Edits to a minibinder against a HEAT repeat protein

The target was a HEAT repeat protein from Stratiformator vulcanicus, or possibly one domain of it.

Target sequence: MGETQRPDPQAGSKRIMQLRGEVPTEADRARVDLAGLCRASADPDETRREQAVATIENLGTPQPEAVPVLTPLIGPDEPADSVYWAVTLLGRLGDACPDDAAEAVASALSKTYSMHVRQRAAWALGKIGIRSDSIRESVAAAAKAADSRLARLAERAIDQG

Starting minibinder: QTYLEDLKNDAKKMKKEISKAKSKKEKLKLFKSYEIFLKNDYYFDSEEKVSEKDFKKVLKEFKAEEEKVKKQ

In silico complex, binder last:
């Protein structure tokens, strides 16, 4: 046992630095609870939110095996922060993102979401590519939005593909 | 350019949205969430980055508004 009551307030930072200093294998990445991290980004406790966000920020590109646990986090009843990070992680997959996940990301362009979620969805689709006529229509509508950043991100998604 | 203007516009809209929140606790939670979103969207995890100097200047102004709310 022997441990003093000295875990300093930087204990979470040490975990993050360890993750930064070690590149996880594919098996290690599969063991990370990404859905839990995305949900924790909306946790009522500020320390838990900050720790989750720092972990996601340093996680890099998730493995494609993460798609089934990320895609269900995109929905109008989900906390905006959780949707934002699920969309971000799917966007990081880029070309590796499957078509059904791309449809889920495109659904986050809907006016039912906060503007920063919609903007992040447009950013993510620029990384993923336009995968269907339905997605193309959604992105084209976003390109006409009054919000200039959403419109520009959507235009870039069209231009890239 | 347009990235810096977008950053300024988003920060302004975010402050307006925060002013509508019902409580001090909710306002402070939103400030923290929005600071994270601005960092990732404009500096850390985006192809369309503003300079570190410009980002820090806008973020400093955003955090100054947060400090005013903490003191209410």
């Amino acid at each position: 046992m022997g441990e003093t009551q000295r875990p300093d307030p930087q204990a979470g930072s040490k975990r993050i630095m360890q993750l930064r200093g070690e590149v996880p294998t594919e098996a290690d990445r599969a063991r990370v609870d990404l859905a839990g991290l995305c949900r924790a980004s909306a946790d009522p406790d500020e320390t838990r939110r900050e720790q989750a966000v720092a972990t996601i920020e340093n996680l890099g590109t998730p493995q494609p095996e993460a798609v089934p646990v990320l895609t269900p986090l995109i929905g109008p009843d989900e906390p905006a922060d959780s949707v934002y990070w699920a969309v971000t992680l799917l966007g990081r997959l880029g070309d590796a993102c499957p078509d059904d996940a791309a449809e889920a990301v495109a659904s986050a362009l809907s006016k039912t979401y906060s503007m920063h979620v919609r903007q992040r969805a447009a950013w993510a689709l620029g990384k993923i590519g336009i995968r269907s006529d339905s997605i193309r229509e959604s992105v084209a509508a976003a390109a006409k939005a009054a919000d200039s950043r959403l419109a520009r991100l959507a235009e870039r998604a069209i231009d890239q593909g | 350019q347009t990235y810096l203007e977008d950053l300024k516009n988003d920060a302004k809209k975010m402050k307006k949205e925060i002013s509508k929140a019902k409580s001090k606790k909710e306002k402070l939670k939103l400030f923290k969430s929005y600071e994270i979103f601005l960092k990732n969207d404009y500096y850390f995890d985006s192809e369309e980055k503003v300079s570190e100097k410009d980002f820090k200047k806008v973020l400093k102004e955003f955090k100054a508004e947060e400090e005013k709310v903490k003191k209410q």

Every structure and every effect on binding described here was predicted by computation, and none was measured.

1. The first variant, I36G/N40F, was predicted to diminish binding relative to the starting design. Both positions lay on the binder's second helix. I36 had rested against the target's V53 and W85, whereas glycine kept no steady contact. N40 had hydrogen-bonded to the target's E57 and leaned on W85. Phenylalanine gave up that bond but spread across E57, Y84, W85, T88 and R120. The wider contact may have been outweighed by the lost hydrophobic side chain at 36 and by glycine's tendency to loosen a helix, though the edits were not tested separately.

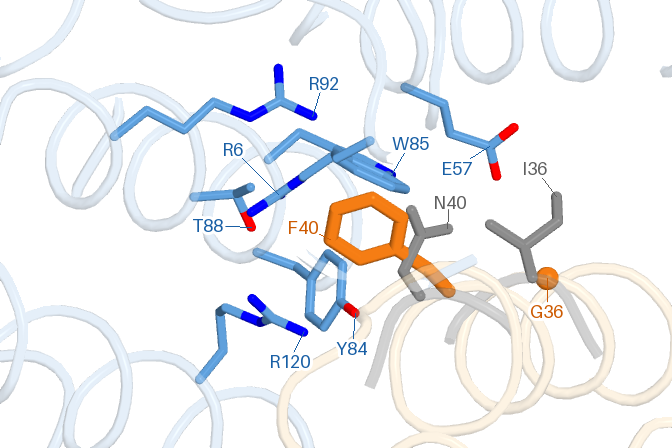
I36G and N40F near the target's E57, Y84, W85, T88 and R120, with old side chains in gray, new ones in orange and target residues in blue. These views use one predicted model apiece and draw its polar contacts as dashes; the text follows the consensus of the predictions, so the two can differ.

2. N40Y/E48Y was predicted to diminish binding sharply. Tyrosine at 40 preserved the hydrogen bond to the target's E57 and lay against V53, E57 and W85. E48, in the loop after the binder's second helix, had formed salt bridges with the target's R152 and R156, but its replacement found no lasting partner. The neighboring binder residue E47 also lost its hydrogen bond to the target's W123. Taking a negative charge away from these arginines was a plausible cause, although a cost from N40Y could not be excluded. The starting design remained the best so far.

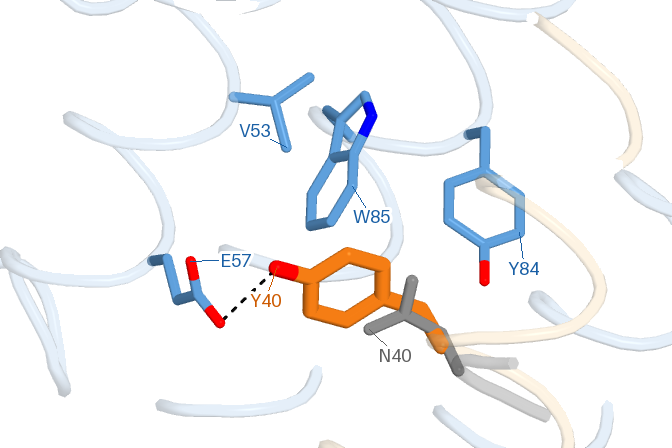
N40Y beside the target's V53, E57, Y84 and W85.

3. For K13R, the prediction was a boost in binding. On the binder's first helix, K13 had formed a salt bridge with the target's D147, while arginine settled against M115 instead. Elsewhere, the binder's D6 gained a hydrogen bond to the target's S148, and its D41 and D45 came to rest against the target's R149 and R120, respectively. Arginine's longer reach and flat end may have suited the methionine surface and helped seat the binder. The edit was carried forward.

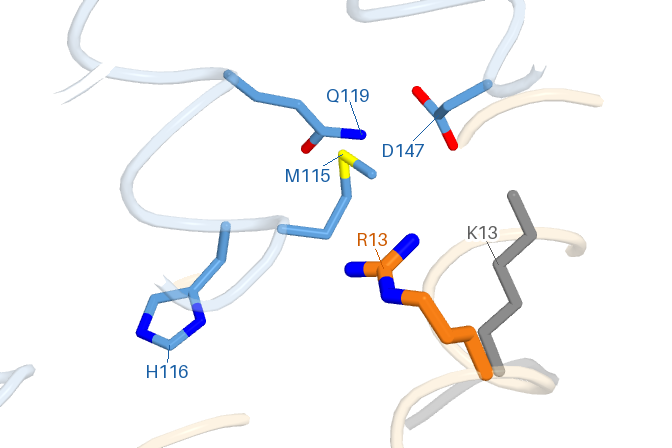
K13R with the target's M115, H116, Q119 and D147.

4. N40E was predicted to diminish binding greatly compared with the new best design so far. Asparagine had sat against the target's W85. Glutamate turned to R92 and R120, forming salt bridges, and the binder's pose shifted. The binder's D45 lost its own salt bridge to R92, and its Y42 lost a hydrogen bond to the target's R149. The added acid seemed to compete for arginines that the binder already engaged, so the new ion pairs came at the expense of established contacts.

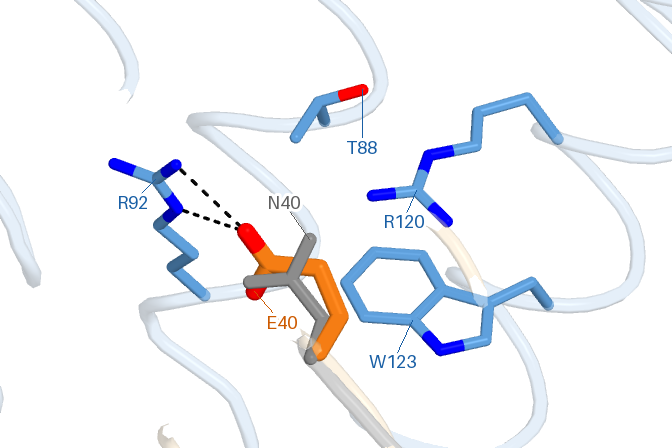
N40E near the target's T88, R92, R120 and W123, with the previous binder laid onto the new pose.

5. A steep drop in predicted binding followed D6G/D45L. D6, on the first helix, had hydrogen-bonded to the target's S148, lain against R149 and paired with R152. D45, in the loop, had formed salt bridges with the target's R92 and R120. The variant could not be placed reliably on the target, so its contacts were unknown. Both edits removed acids facing arginines, and glycine may also have weakened the helix, but the loss could not be assigned to either edit.

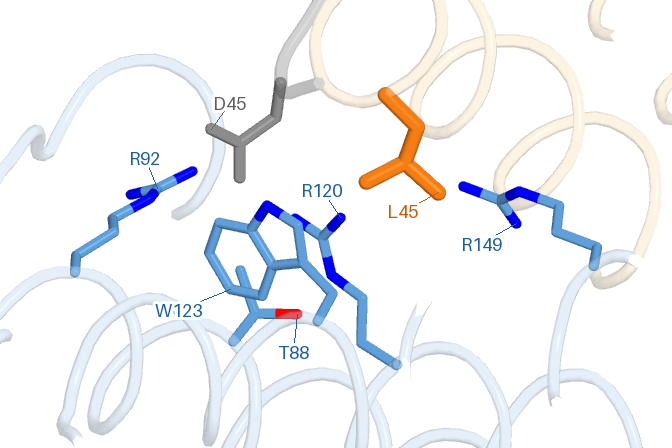
D45L near the target's R92, R120 and W123, with the variant laid onto the earlier design's pose.

6. N40Y/E48W was predicted to diminish binding. Y40 kept the contact with the target's W85 and added a hydrogen bond to E57. In the best design so far, E48 had paired with the target's R149 and R156, and tryptophan replaced those salt bridges with packing against R149, R152, L153 and R156. The binder's K39 and D45 lost their salt bridges to the target's E57 and R92, respectively. The decline was smaller than with N40Y/E48Y, perhaps because tryptophan found a surface to lie on, though the two variants came from different parent designs.

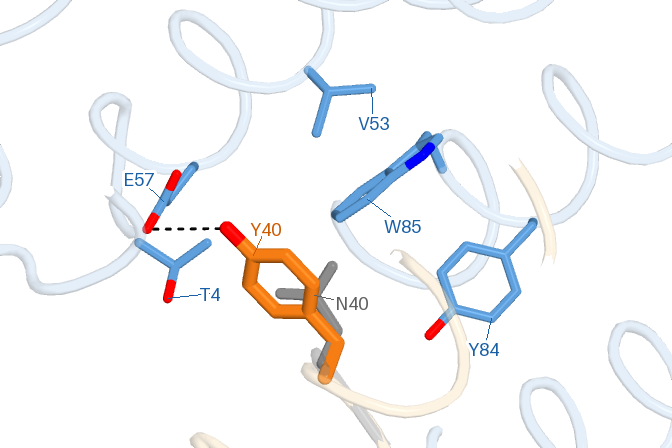
N40Y among the target's V53, E57, Y84 and W85.

7. D45E left predicted binding about where it was. Glutamate retained aspartate's salt bridges to the target's R92 and R120 and the backbone hydrogen bond to R120, and it now leaned on R92 and W123. This loop position apparently had room for either acid. With no clear gain, D45 stayed.

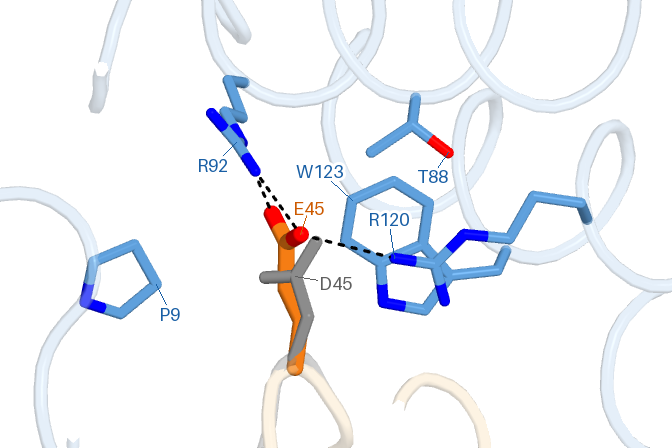
D45E with the target's T88, R92, R120 and W123.

8. Binding was predicted to diminish severely with D45F/E48D. The first edit removed the charge facing the target's R92 and R120, and the second shortened the acid that had reached R149 and R156. No dependable bound arrangement emerged, leaving no new contacts to inspect. As with D6G/D45L, a hydrophobic residue at 45 accompanied a large loss, but a second edit again clouded the cause.

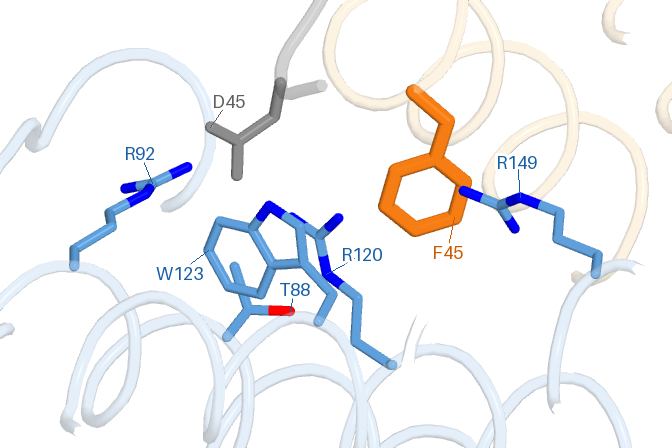
D45F near the target's R92, R120 and W123, with the variant superimposed on the earlier design's pose.

9. D6E was predicted neither to boost nor to diminish binding appreciably. Glutamate kept the salt bridge to the target's R152 and added one to R149, but dropped the hydrogen bond to S148. Meanwhile the binder's D41 lost its salt bridge and packing with R149. The longer acid appeared to take over a partner from another binder residue for no net benefit, and the edit was not kept.

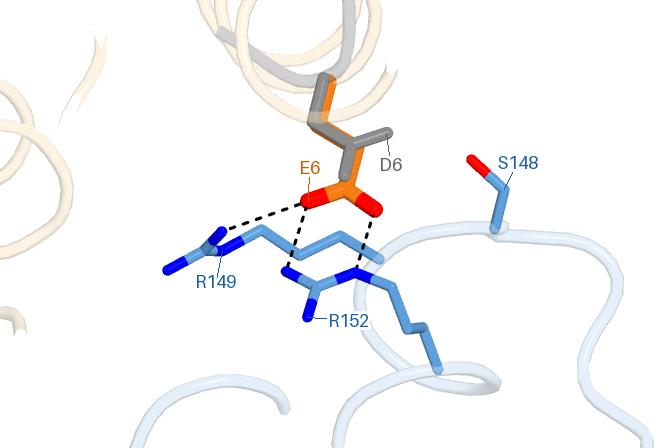
D6E beside the target's S148, R149 and R152.

10. D10T/E48Q was predicted to diminish binding by a wide margin. D10, on the first helix, had hydrogen-bonded to the target's Q119 while sitting close to the like-charged D147. Threonine only grazed Q119 and R149. Glutamine at 48, similar in size to glutamate but neutral, lost the salt bridges to the target's R149 and R156 and held no steady contact. Any relief of repulsion from D147 was evidently too small to offset the combined losses.

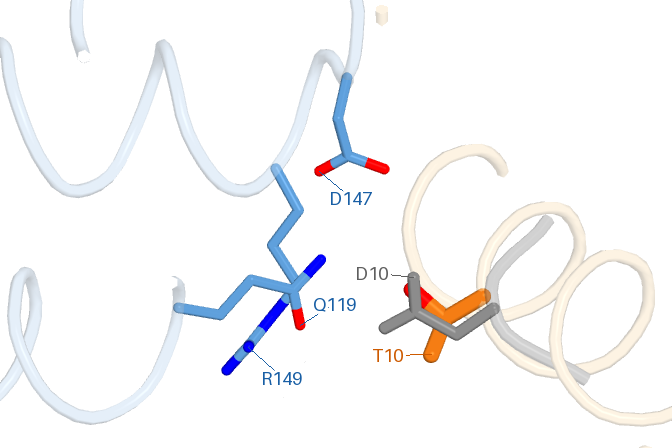
D10T near the target's Q119, D147 and R149.

11. F37V made little difference to predicted binding. On the second helix, phenylalanine had lain against the target's D81, Y84 and H116. Valine no longer reached D81 but still met Y84 and H116. This suggested that the site did not require an aromatic ring and that a small hydrophobic side chain could serve. The best design so far kept F37.

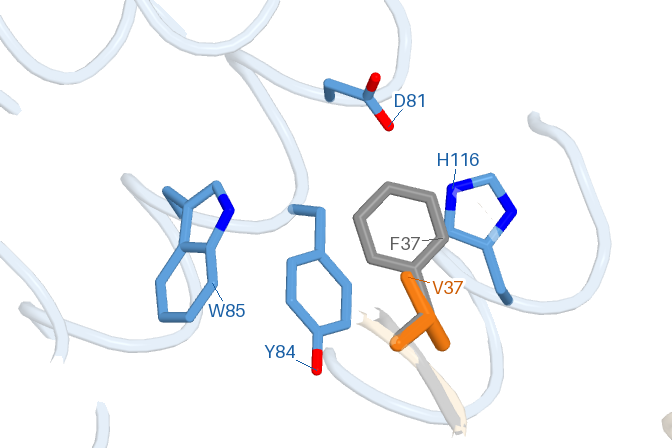
F37V with the target's D81, Y84, W85 and H116.

12. With Y3D/R13K, predicted binding was essentially unchanged. Y3, near the start of the first helix, had only brushed the target's R152 and R156, whereas aspartate formed salt bridges with R149 and R156. Restoring lysine at 13 exchanged the contact with the target's M115 for the original salt bridge to D147. The binder's D41 again lost its salt bridge to R149. Since K13R alone had helped, a gain from Y3D may have balanced its reversal, but Y3D was never tried alone. Neither edit was carried forward.

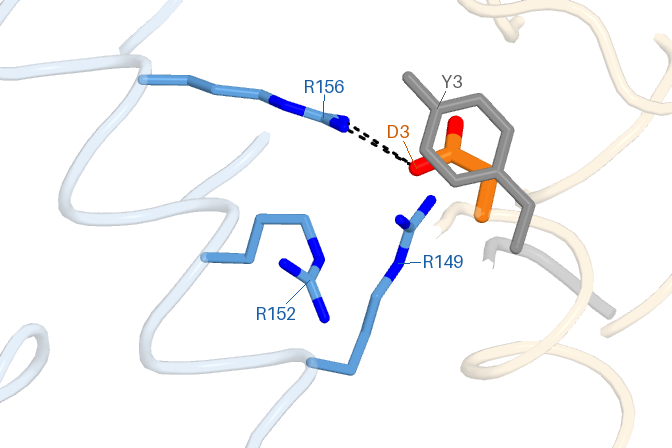
Y3D beside the target's R149, R152 and R156.

13. I36P/Y42F was predicted to diminish binding heavily. Within the second helix, I36 had rested on the target's V53, and Y42 had lain against R149 and hydrogen-bonded to it. The variant yielded no trustworthy pose. Proline lacks the backbone NH that a helix needs and may have distorted this central part of the interface, while phenylalanine lacks tyrosine's hydroxyl. Either change could have contributed.

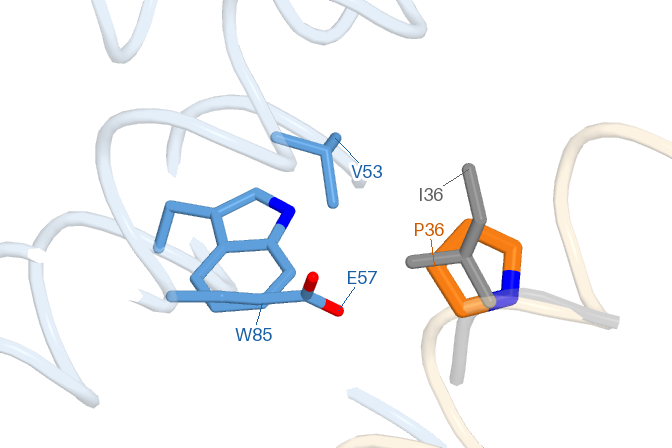
I36P near the target's V53, E57 and W85.

14. K29Y/F37I was predicted to boost binding. K29, early in the second helix, had pressed against the target's R49, placing like charges together. Tyrosine removed that repulsion, lay against the target's A42, P44 and R49, and hydrogen-bonded to the backbone of A42. Isoleucine at 37 touched the target's Y84 and H116, much as valine had. The binder's E47 gained a salt bridge to the target's R156, while its K39 and D45 lost theirs to E57 and R92. The neutral result for F37V pointed toward K29Y as the likelier source of the gain, without proving it. Both edits entered the best design so far.

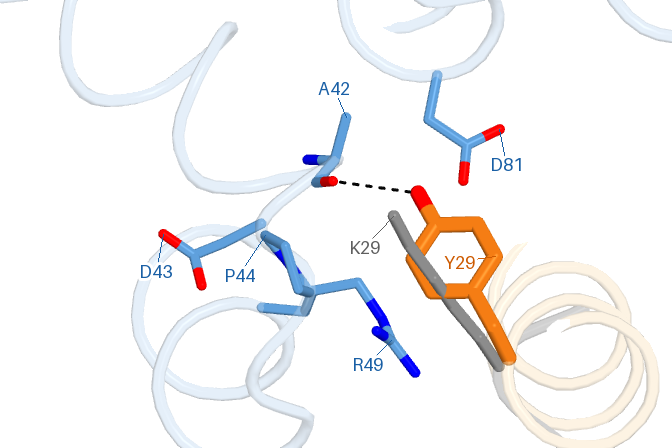
K29Y with the target's A42, D43, P44, R49 and D81.

15. K8E/N9E had no clear effect on predicted binding. On the first helix, position 8 made no steady target contact as either lysine or glutamate, and position 9 only skimmed the target's S148 before and after. The extra negative charge probably did little because neither side chain found a basic partner. The edits were dropped.

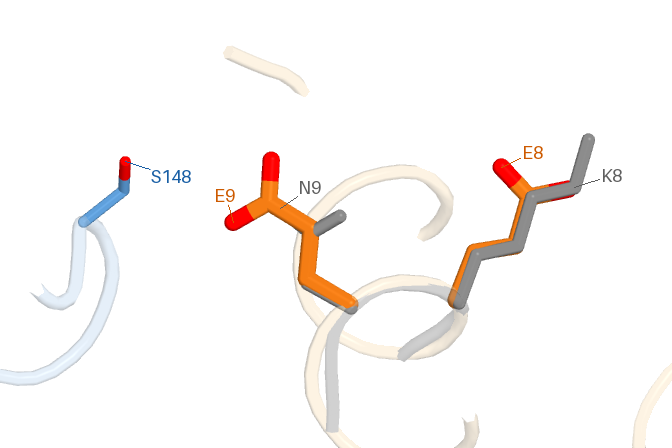
K8E and N9E, shown with the target's S148.

16. D10S/E47Q was predicted to diminish binding markedly. In the best design so far, D10 had a hydrogen bond to the target's Q119 and a salt bridge to R149, but serine scarcely reached Q119. In the loop, E47 had paired with the target's K127 and R156, and glutamine kept no steady contact. The binder's D41 also lost its salt bridge to the target's R120, and its Y42 came away from R149. Neutralizing these acids seemed to unsettle the surrounding network, though their separate shares were unknown. The variant was not kept.

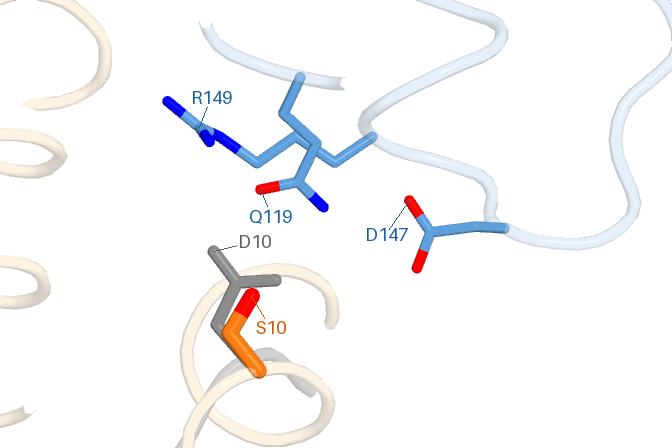
D10S near the target's Q119, D147 and R149.

The best design overall came from variant 14 and carried K13R/K29Y/F37I. It was predicted to bind far better than the starting design, and its interface was modelled with confidence.

Final sequence: QTYLEDLKNDAKRMKKEISKAKSKKEKLYLFKSYEIILKNDYYFDSEEKVSEKDFKKVLKEFKAEEEKVKKQ

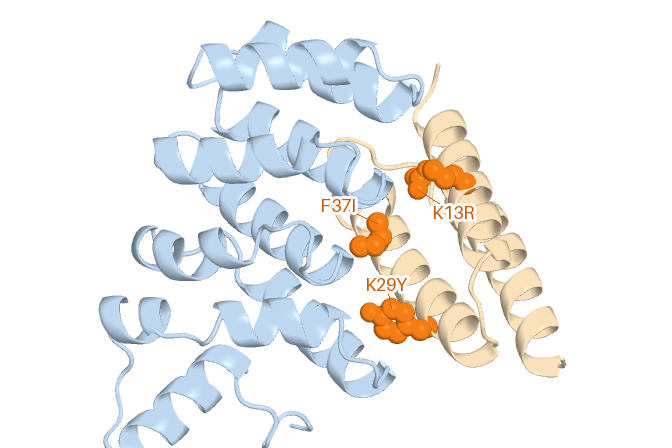
The whole final complex, with the target in pale blue, the binder in pale orange and the side chains that differ from the start as orange spheres.

The predictions favored a binder that met the target's basic surface (R120, K127, R149, R152 and R156) with well-placed acids. In the final model these were the binder's D6, D10, D41, E47 and E48, with Y42 also holding the target's R149. An acid at 45 was favored too, although its contacts had faded in the final model. Every variant that neutralized position 6, 10, 45, 47 or 48 diminished predicted binding, albeit always alongside a second edit. Aspartate and glutamate served about equally at 6 and 45.

Elsewhere, the predictions favored close packing. This meant arginine at 13 against the target's M115, tyrosine at 29 against A42, P44 and R49, isoleucine at 36 against V53, and a hydrophobic residue at 37, not necessarily aromatic, against Y84 and H116. At 40, beside the target's Y84 and W85, no replacement variant matched the small, neutral asparagine. The clearest thing to avoid was glutamate at 40, which shifted the pose. On the evidence of paired edits, the predictions also argued against glycine or proline at helical contact positions, aromatic residues at 40 and 48, and probably lysine at 29 next to the target's R49.